Substitutions in a minibinder against a chalcone isomerase domain-containing protein

The target was a chalcone isomerase domain-containing protein from Pseudomonadota.

Target sequence: MSSRIVIALALMFSSTMVFARDVAGVTLPDSVTLGAKPALVLNGAGIRSKFFIKVYVGALYLPARTRDASVVLRNTGPVSMHMHFVHSEVSREKLVKAWNEGFEANLDAAERSRLGARIERFNKLFQTAHKGDVIRLDYLPGNGTAVTINNESRGVIEGEDFMQAWLRIWLGRQPADGDLKQGLLGLD

Starting binder sequence: FNREAKGGLSHEEWEAIGDDLYEPFAAMLRARGYGADTIEKGFGLLFQYIIAAKNRRIRRRVRRKLARLSRRLRRDIAAKYPDVERRVARHLQ

Co-folded model of the target and the binder:
């Protein structure tokens, strides 16, 4: 076997290290850009399952890759979380219930009091999700968390503390789905 | 409606499992300090065990997975088994 063949095969496998594969039928971009800021890179992705049904593919985008949840949870920079729905329907009521359960599981009483009005405003930005819908949570320092559904802006919720709180839903001590948490951190 | 009847649960079945079967199961386990991920995975195993009543291979596989849960969690799940079984009989037989 000649050295040129081995090198060619290695280069082919190198180029496939770009995240080109689908996750549950969803194609995930390598990077995203929030306005004119430098691109955020795909840190990791996973599947949210409930009971044994795939609900959505989650994807976390960061300025630099990390496998350490504590680094992400202390984030003060831009961050984007994408939810690509693969189940036929998730009602608005069930989405809001899931948000409230995630915040309640990961926030203490003081944090819930401080963030309460913002959590209520956040919950009002959602609608029933269908297969193929994409929800984005896009945080920019100084601006806040923009909620986008299928490229339509729904609103912005202020605060670095709010951004750190919603990251805890996926990456906190009581994650919504432990397998999804591993995927978002690139640990699977 | 998108129905996945042959290989999985329809949307309507998924809703019924959530509202009528899962929520009563989960309420007790939340009160005992379990997190959502643990509760959901435990329920999934219990539910699969019950619906696989006519498939001994699947039941043995699921039983082995249940046996790998902590002793405390297995005991708490076992206490809810009769209630979940009754609810499955009402909705999914």
């Amino acid at each position: 076997m000649s050295s040129r063949i081995v090198i060619a095969l290695a280069l082919m496998f190198s180029s496939t290290m770009v995240f080109a594969r689908d996750v549950a039928g969803v194609t995930l971009p390598d990077s995203v850009t929030l306005g004119a800021k430098p691109a955020l890179v795909l840190n990791g992705a996973g599947i949210r399952s409930k009971f044994f049904i795939k609900v959505y593919v989650g994807a976390l985008y960061l300025p630099a890759r990390t496998r350490d949840a504590s680094v992400v949870l202390r984030n003060t920079g831009p961050v984007s979380m994408h939810m690509h729905f693969v189940h036929s329907e998730v009602s608005r009521e069930k989405l809001v219930k899931a948000w409230n359960e995630g915040f309640e599981a990961n926030l203490d009483a003081a944090e819930r009091s401080r963030l309460g009005a913002r959590i209520e405003r956040f919950n009002k930005l959602f609608q029933t999700a269908h297969k193929g819908d994409v929800i984005r949570l896009d945080y920019l320092p100084g601006n806040g968390t923009a909620v986008t559904i299928n490229n339509e802006s729904r609103g912005v919720i202020e605060g670095e503390d709010f951004m750190q709180a919603w990251l805890r839903i996926w990456l906190g001590r009581q994650p919504a789905d432990g397998d999804l948490k591993q995927g978002l951190l690139g640990l699977d | 409606f998108n129905r996945e009847a042959k290989g999985g649960l329809s949307h309507e079945e998924w809703e019924a499992i959530g509202d009528d079967l899962y929520e009563p199961f989960a309420a007790m386990l939340r009160a005992r300090g379990y997190g959502a991920d643990t509760i959901e995975k435990g329920f999934g195993l219990l539910f699969q065990y019950i619906i696989a009543a006519k498939n001994r291979r699947i039941r043995r596989r699921v039983r082995r997975k249940l046996a790998r849960l902590s002793r405390r969690l297995r005991r708490d799940i076992a206490a809810k088994y009769p209630d979940v079984e009754r609810r499955v009989a009402r909705h999914l037989q």

Every structure and binding outcome described here was predicted by computation, and none was measured.

1. The first design made W14I+F47H in the starting binder, the initial parent. W14, in helix 1, had rested against target F51, I53 and H87, and F47, in helix 2, against target F52. The pair was predicted to be very harmful. No reliable binding pose emerged. Loss of hydrophobic packing was a plausible cause, but the two substitutions could not be judged separately.

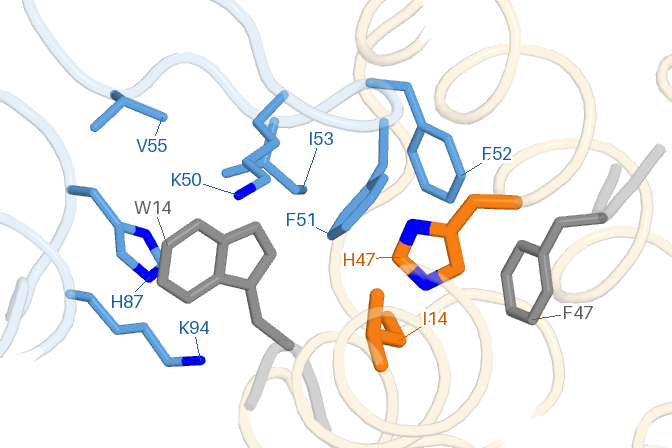
W14I+F47H laid onto the parent's pose near target F51, F52, I53 and H87, with old side chains gray, new ones orange and target residues blue. These views use one predicted model apiece and draw its polar contacts as dashes; the discussion ignores those that don't recur across predictions.

2. Y22Q+E40N altered both helices of the same parent. Y22 had contacted target K50 and F51, while E40 had lain against target K50 and formed a salt bridge with R48. Predicted affinity decreased sharply. The binder could not be placed with confidence, perhaps because an aromatic contact and a charge pair were removed together.

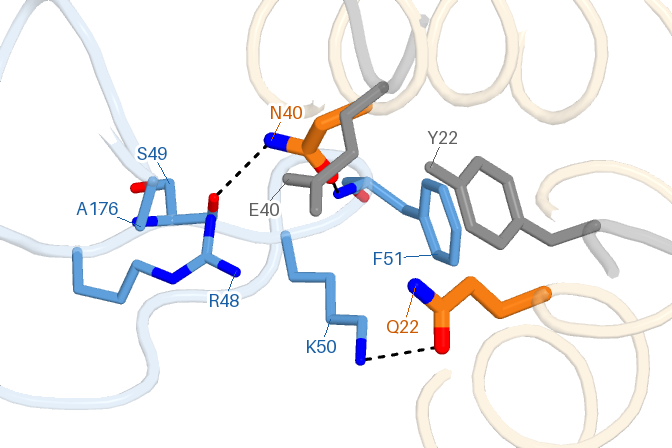
Y22Q+E40N with target R48, K50 and F51.

3. A36R+E40D changed helix 2, where A36 had only grazed target Q174 and E40 had engaged target R48 and K50. The result was a predicted gain, and this design became the parent. R36 packed against target A105 and formed hydrogen bonds with Q174, including to its backbone, whereas D40 merely brushed target A176. The pose shifted: binder E12 gained a hydrogen bond to target S88 and binder E15 paired with target K50, while binder W14 and E23 lost target I53 and K97, respectively. Either the reach of arginine or the new seating of helix 1 may have helped.

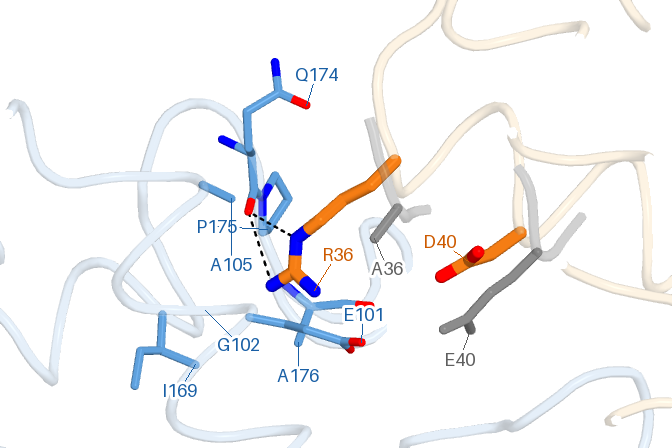
A36R+E40D with target A105, Q174 and A176.

4. K6Y replaced a lysine in the binder's N-terminal loop that had made no lasting contact with the target. The substitution was predicted to be beneficial and was carried forward. Y6 settled against target F52, although binder W14 lost its contact with that ring and binder E15 left target I53. An aromatic side chain probably suited the target's phenylalanine better than a flexible, charged one.

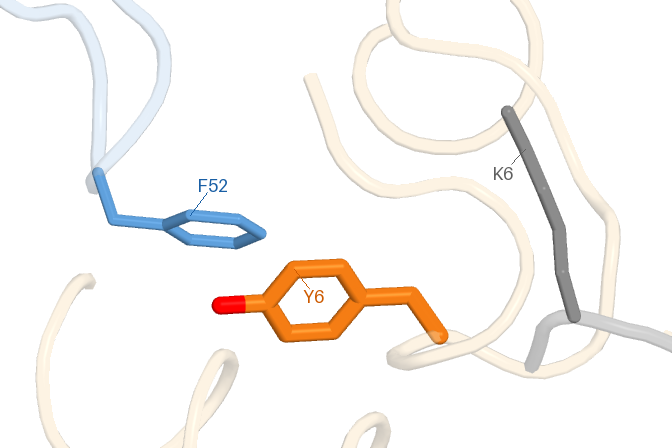
K6Y beside target F52, with the old binder laid onto the new pose.

5. Y6F+F47M changed a loop residue and a helix 2 residue that had both touched target F52. Predicted affinity decreased, and the parent was retained. F6 reached target F52 and I53, but M47 made no steady contact. Binder W14 gained contacts with target F51 and I53, while binder E15 lost its salt bridge to target K50. Removing the ring at position 47 may have been costly, though the missing hydroxyl at position 6 could also have mattered.

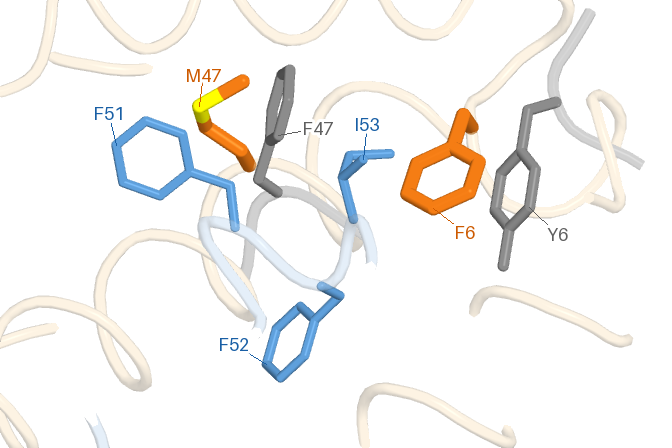
Y6F+F47M with target F51, F52 and I53.

6. D19Y replaced a helix 1 aspartate that had formed salt bridges with target K50 and K94. It was predicted to be strongly deleterious. The tyrosine lay against target K50 and F51, and elsewhere binder R36 lost its packing against target A105. The added nonpolar contact apparently could not make up for a negative charge between two lysines.

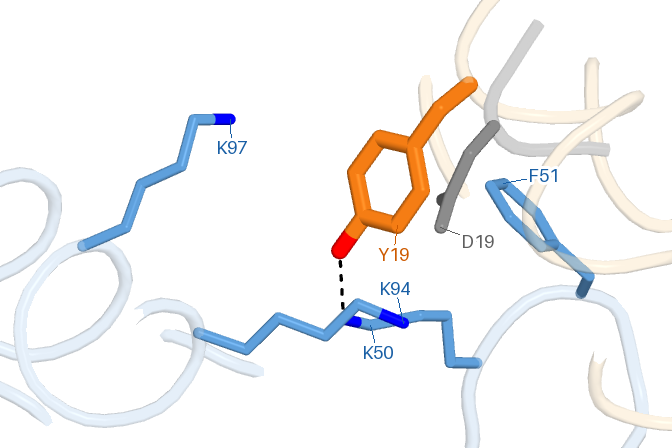
D19Y with target K50, F51, K94 and K97.

7. G18N added a side chain in helix 1, where glycine had made only glancing contact with target F51. A large predicted loss followed. No dependable pose was obtained, so the cause remained uncertain, but a polar amide may have fitted poorly where the helix passed close to the target's aromatic ring.

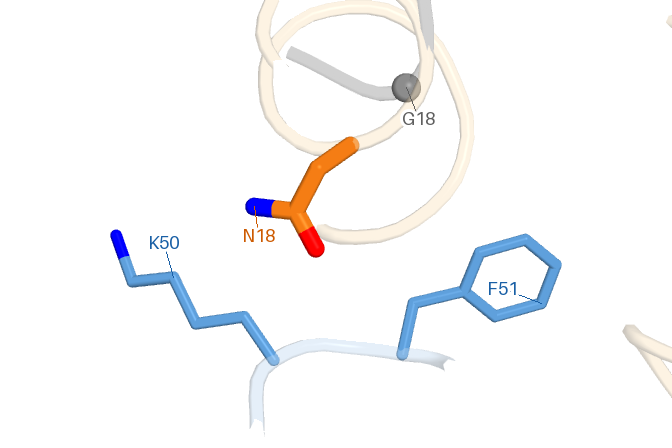
G18N with target K50 and F51.

8. E15G removed a helix 1 side chain that had packed against target K50, formed salt bridges with K50 and K94, and hydrogen-bonded to H87. This was predicted to be harmful. Glycine kept none of those interactions and scarcely reached target I53. The lost polar network was the likely reason, and glycine may also have made the helix less stable.

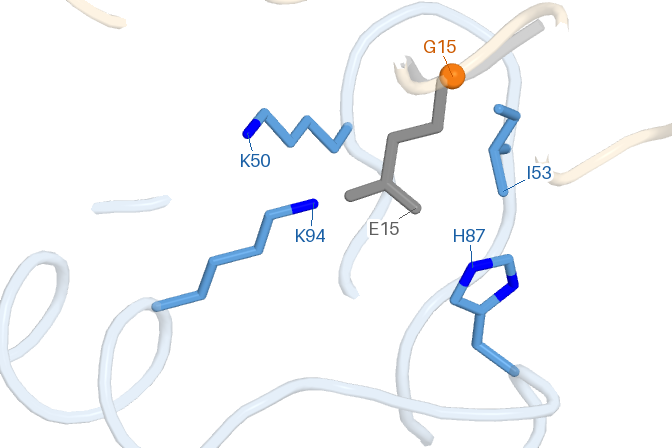
E15G with target K50, I53, H87 and K94.

9. K41A+Q48Y altered two positions along helix 2. K41 had formed a salt bridge with target D177, and Q48 had leaned on target F52. Predicted affinity decreased greatly, and the complex could not be modelled reliably. Loss of the charge pair, crowding by the larger tyrosine, or both could have been responsible.

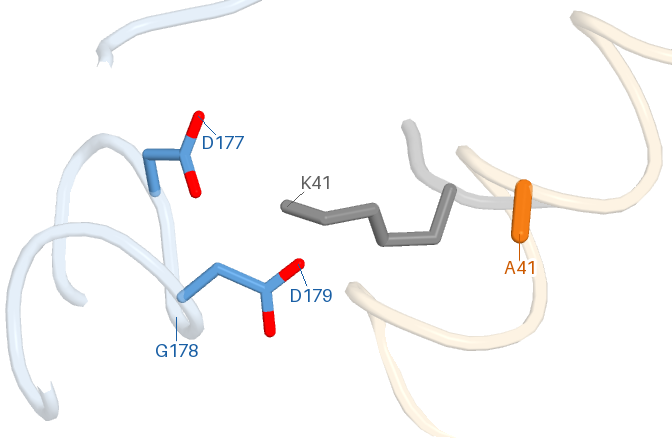
K41A with target D177, G178 and D179.

10. F43Y+I51T introduced two hydroxyl groups into helix 2, where F43 had contacted target F51 and I51 had contacted target F52. The combination was predicted to be very harmful. Y43 still met F51, but T51 had no steady partner. Binder W14 and L45 picked up contacts, while binder F1 and Y6 left target F52 and binder E12 lost its hydrogen bond to target S88. Added polarity beside the target's rings probably disturbed the packing, although neither substitution was tested alone.

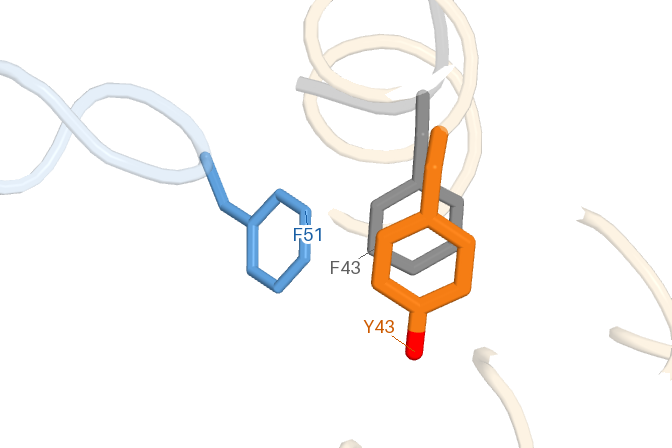
F43Y beside target F51.

11. W14I+G35D changed two lightly engaged positions. In this parent W14 no longer held a steady target contact, and G35, in the loop before helix 2, only skimmed target Q174. Predicted affinity increased, and both substitutions passed into the new parent. I14 packed against target F52 and I53, D35 made no lasting contact, and binder F1 lost target F52. The compact isoleucine may have fitted this pose better than tryptophan, though aspartate might also have stabilized the start of helix 2. W14I had also been part of the large predicted loss in design 1, which suggested that its companion substitution or the surrounding pose mattered.

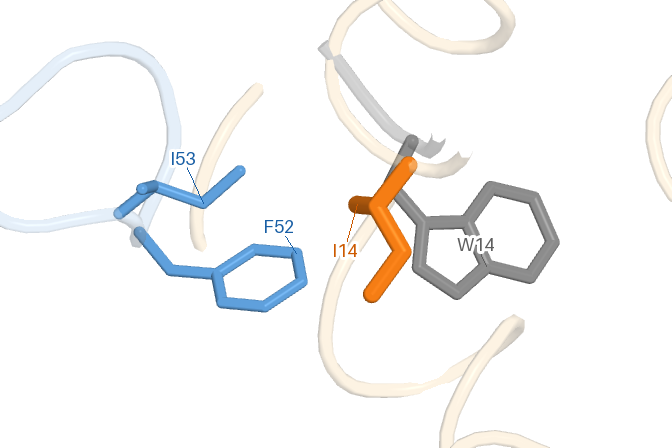
W14I with target F52 and I53.

12. I51D placed an acid at a helix 2 position that had packed against target F52. The predicted loss was large. D51 remained against the ring, but the pose moved, separating binder E12 from target S88 and binder E15 from target K50. A carboxylate is costly to withdraw from water, and holding one against phenylalanine may have unsettled the wider interface.

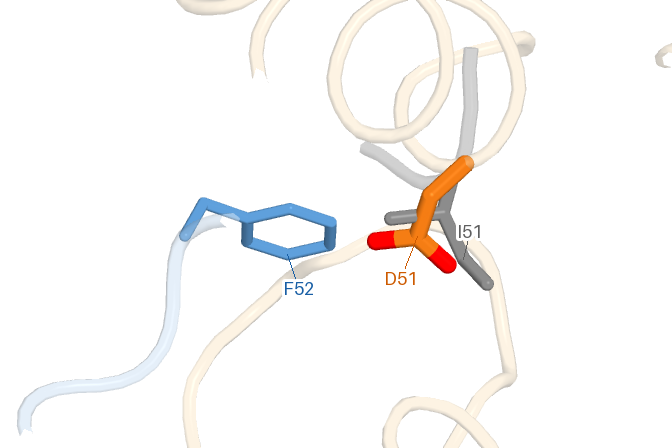
I51D beside target F52.

13. H11L exchanged a histidine early in helix 1 that had lain against target I53 and H87. It was predicted to be helpful, and the design became the parent. Leucine touched the same two residues, so the contacts alone did not explain the gain. A fully nonpolar side chain may simply have been a better match for target I53.

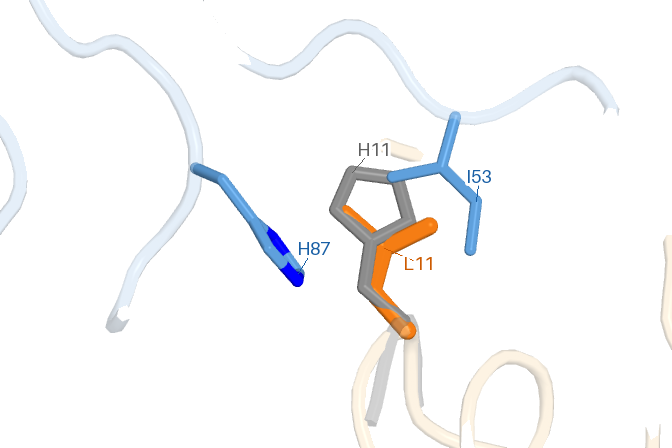
H11L with target I53 and H87.

14. Q48A shortened a helix 2 side chain that had rested on target F52. The substitution was predicted to be deleterious and was not kept. Alanine still touched F52, leaving no change of partner to account for the result. Its methyl group presumably covered less of the ring than glutamine had.

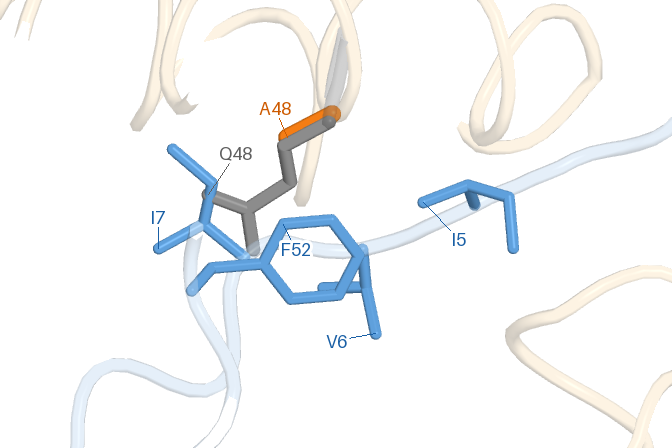
Q48A with target I5, V6, I7 and F52, the old binder laid onto the new pose.

15. I51L replaced the helix 2 isoleucine next to target F52 with its isomer. This was predicted to be neutral, and the parent stayed as it was. Leucine preserved the packing, although binder R36 lost its hydrogen bond to the backbone of target Q174. Together with the threonine and aspartate designs, this suggested that nonpolar character mattered more at position 51 than the exact branching.

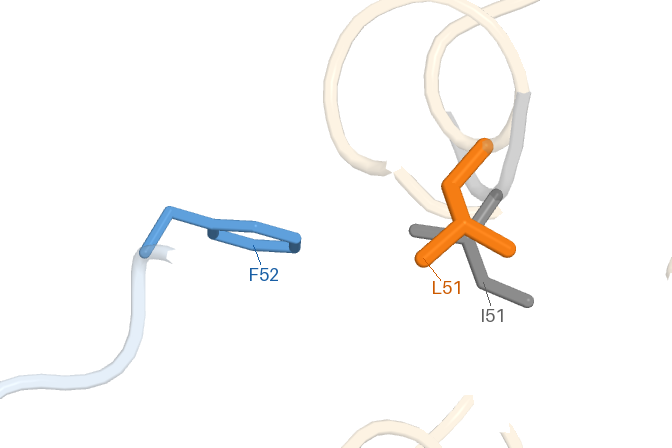
I51L beside target F52.

16. G18L put a hydrophobic side chain in place of the helix 1 glycine that lightly touched target F51. Predicted affinity decreased, so glycine was retained. L18 and binder D40 both packed against target F51, and binder K41 paired with target D177, but binder E12 and E15 lost their links to target S88 and K50, respectively. Both replacements for G18 were consistent with limited room, with leucine perhaps recovering part of the cost through nonpolar contact.

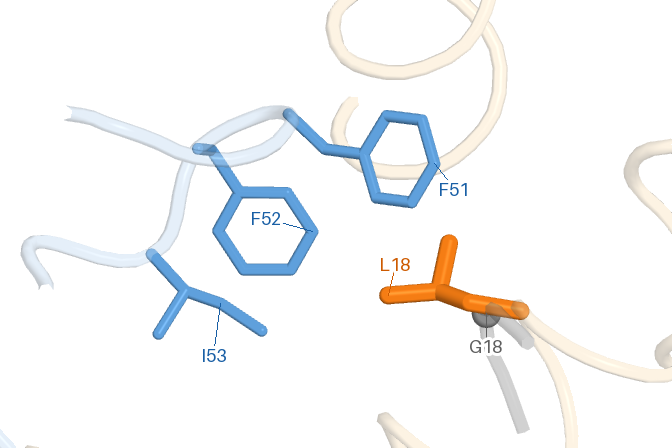
G18L with target F51, F52 and I53.

Design 13 was the best of the series. It carried K6Y+H11L+W14I+G35D+A36R+E40D, showed a large predicted gain over the starting binder, and had a confidently modelled interface.

Final binder sequence: FNREAYGGLSLEEIEAIGDDLYEPFAAMLRARGYDRDTIDKGFGLLFQYIIAAKNRRIRRRVRRKLARLSRRLRRDIAAKYPDVERRVARHLQ

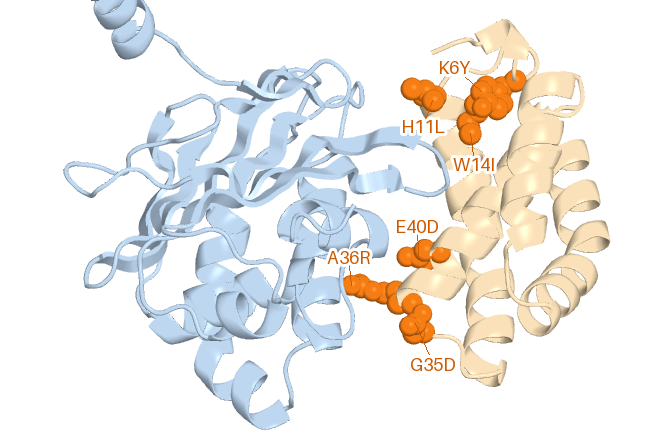
The whole final complex, with the target pale blue, the binder pale orange and the side chains that differ from the start as orange spheres.

The predictions favored a binder that surrounded the target loop bearing F51, F52 and I53 with largely nonpolar surface. Binder Y22, F43 and F47 met target F51, while binder Y6, I14, F47, Q48 and I51 gathered around target F52. Binder L11 covered target I53 and H87. Single substitutions supported tyrosine over lysine at position 6, leucine over histidine at 11, glutamine over alanine at 48, and either isoleucine or leucine at 51. Support for I14 and for the rings at 22, 43 and 47 was less direct, since those positions were changed only in pairs.

Around this core, the predictions favored complementary polar groups. Acids at binder positions 15 and 19 paired with target K50 and K94, and binder E12 hydrogen-bonded to target S88. On helix 2, R36 and D37 bonded to the target backbone at Q174 and G178, respectively, and K41 paired with target D179, although their individual contributions were not isolated and D37 lay near the like charge of target D177.

The predictions disfavored a charge at binder position 51, added bulk at G18, and removal of either acid facing the target lysines. At positions 18 and 19, new packing against target F51 came with lost salt bridges, and in both cases predicted affinity decreased.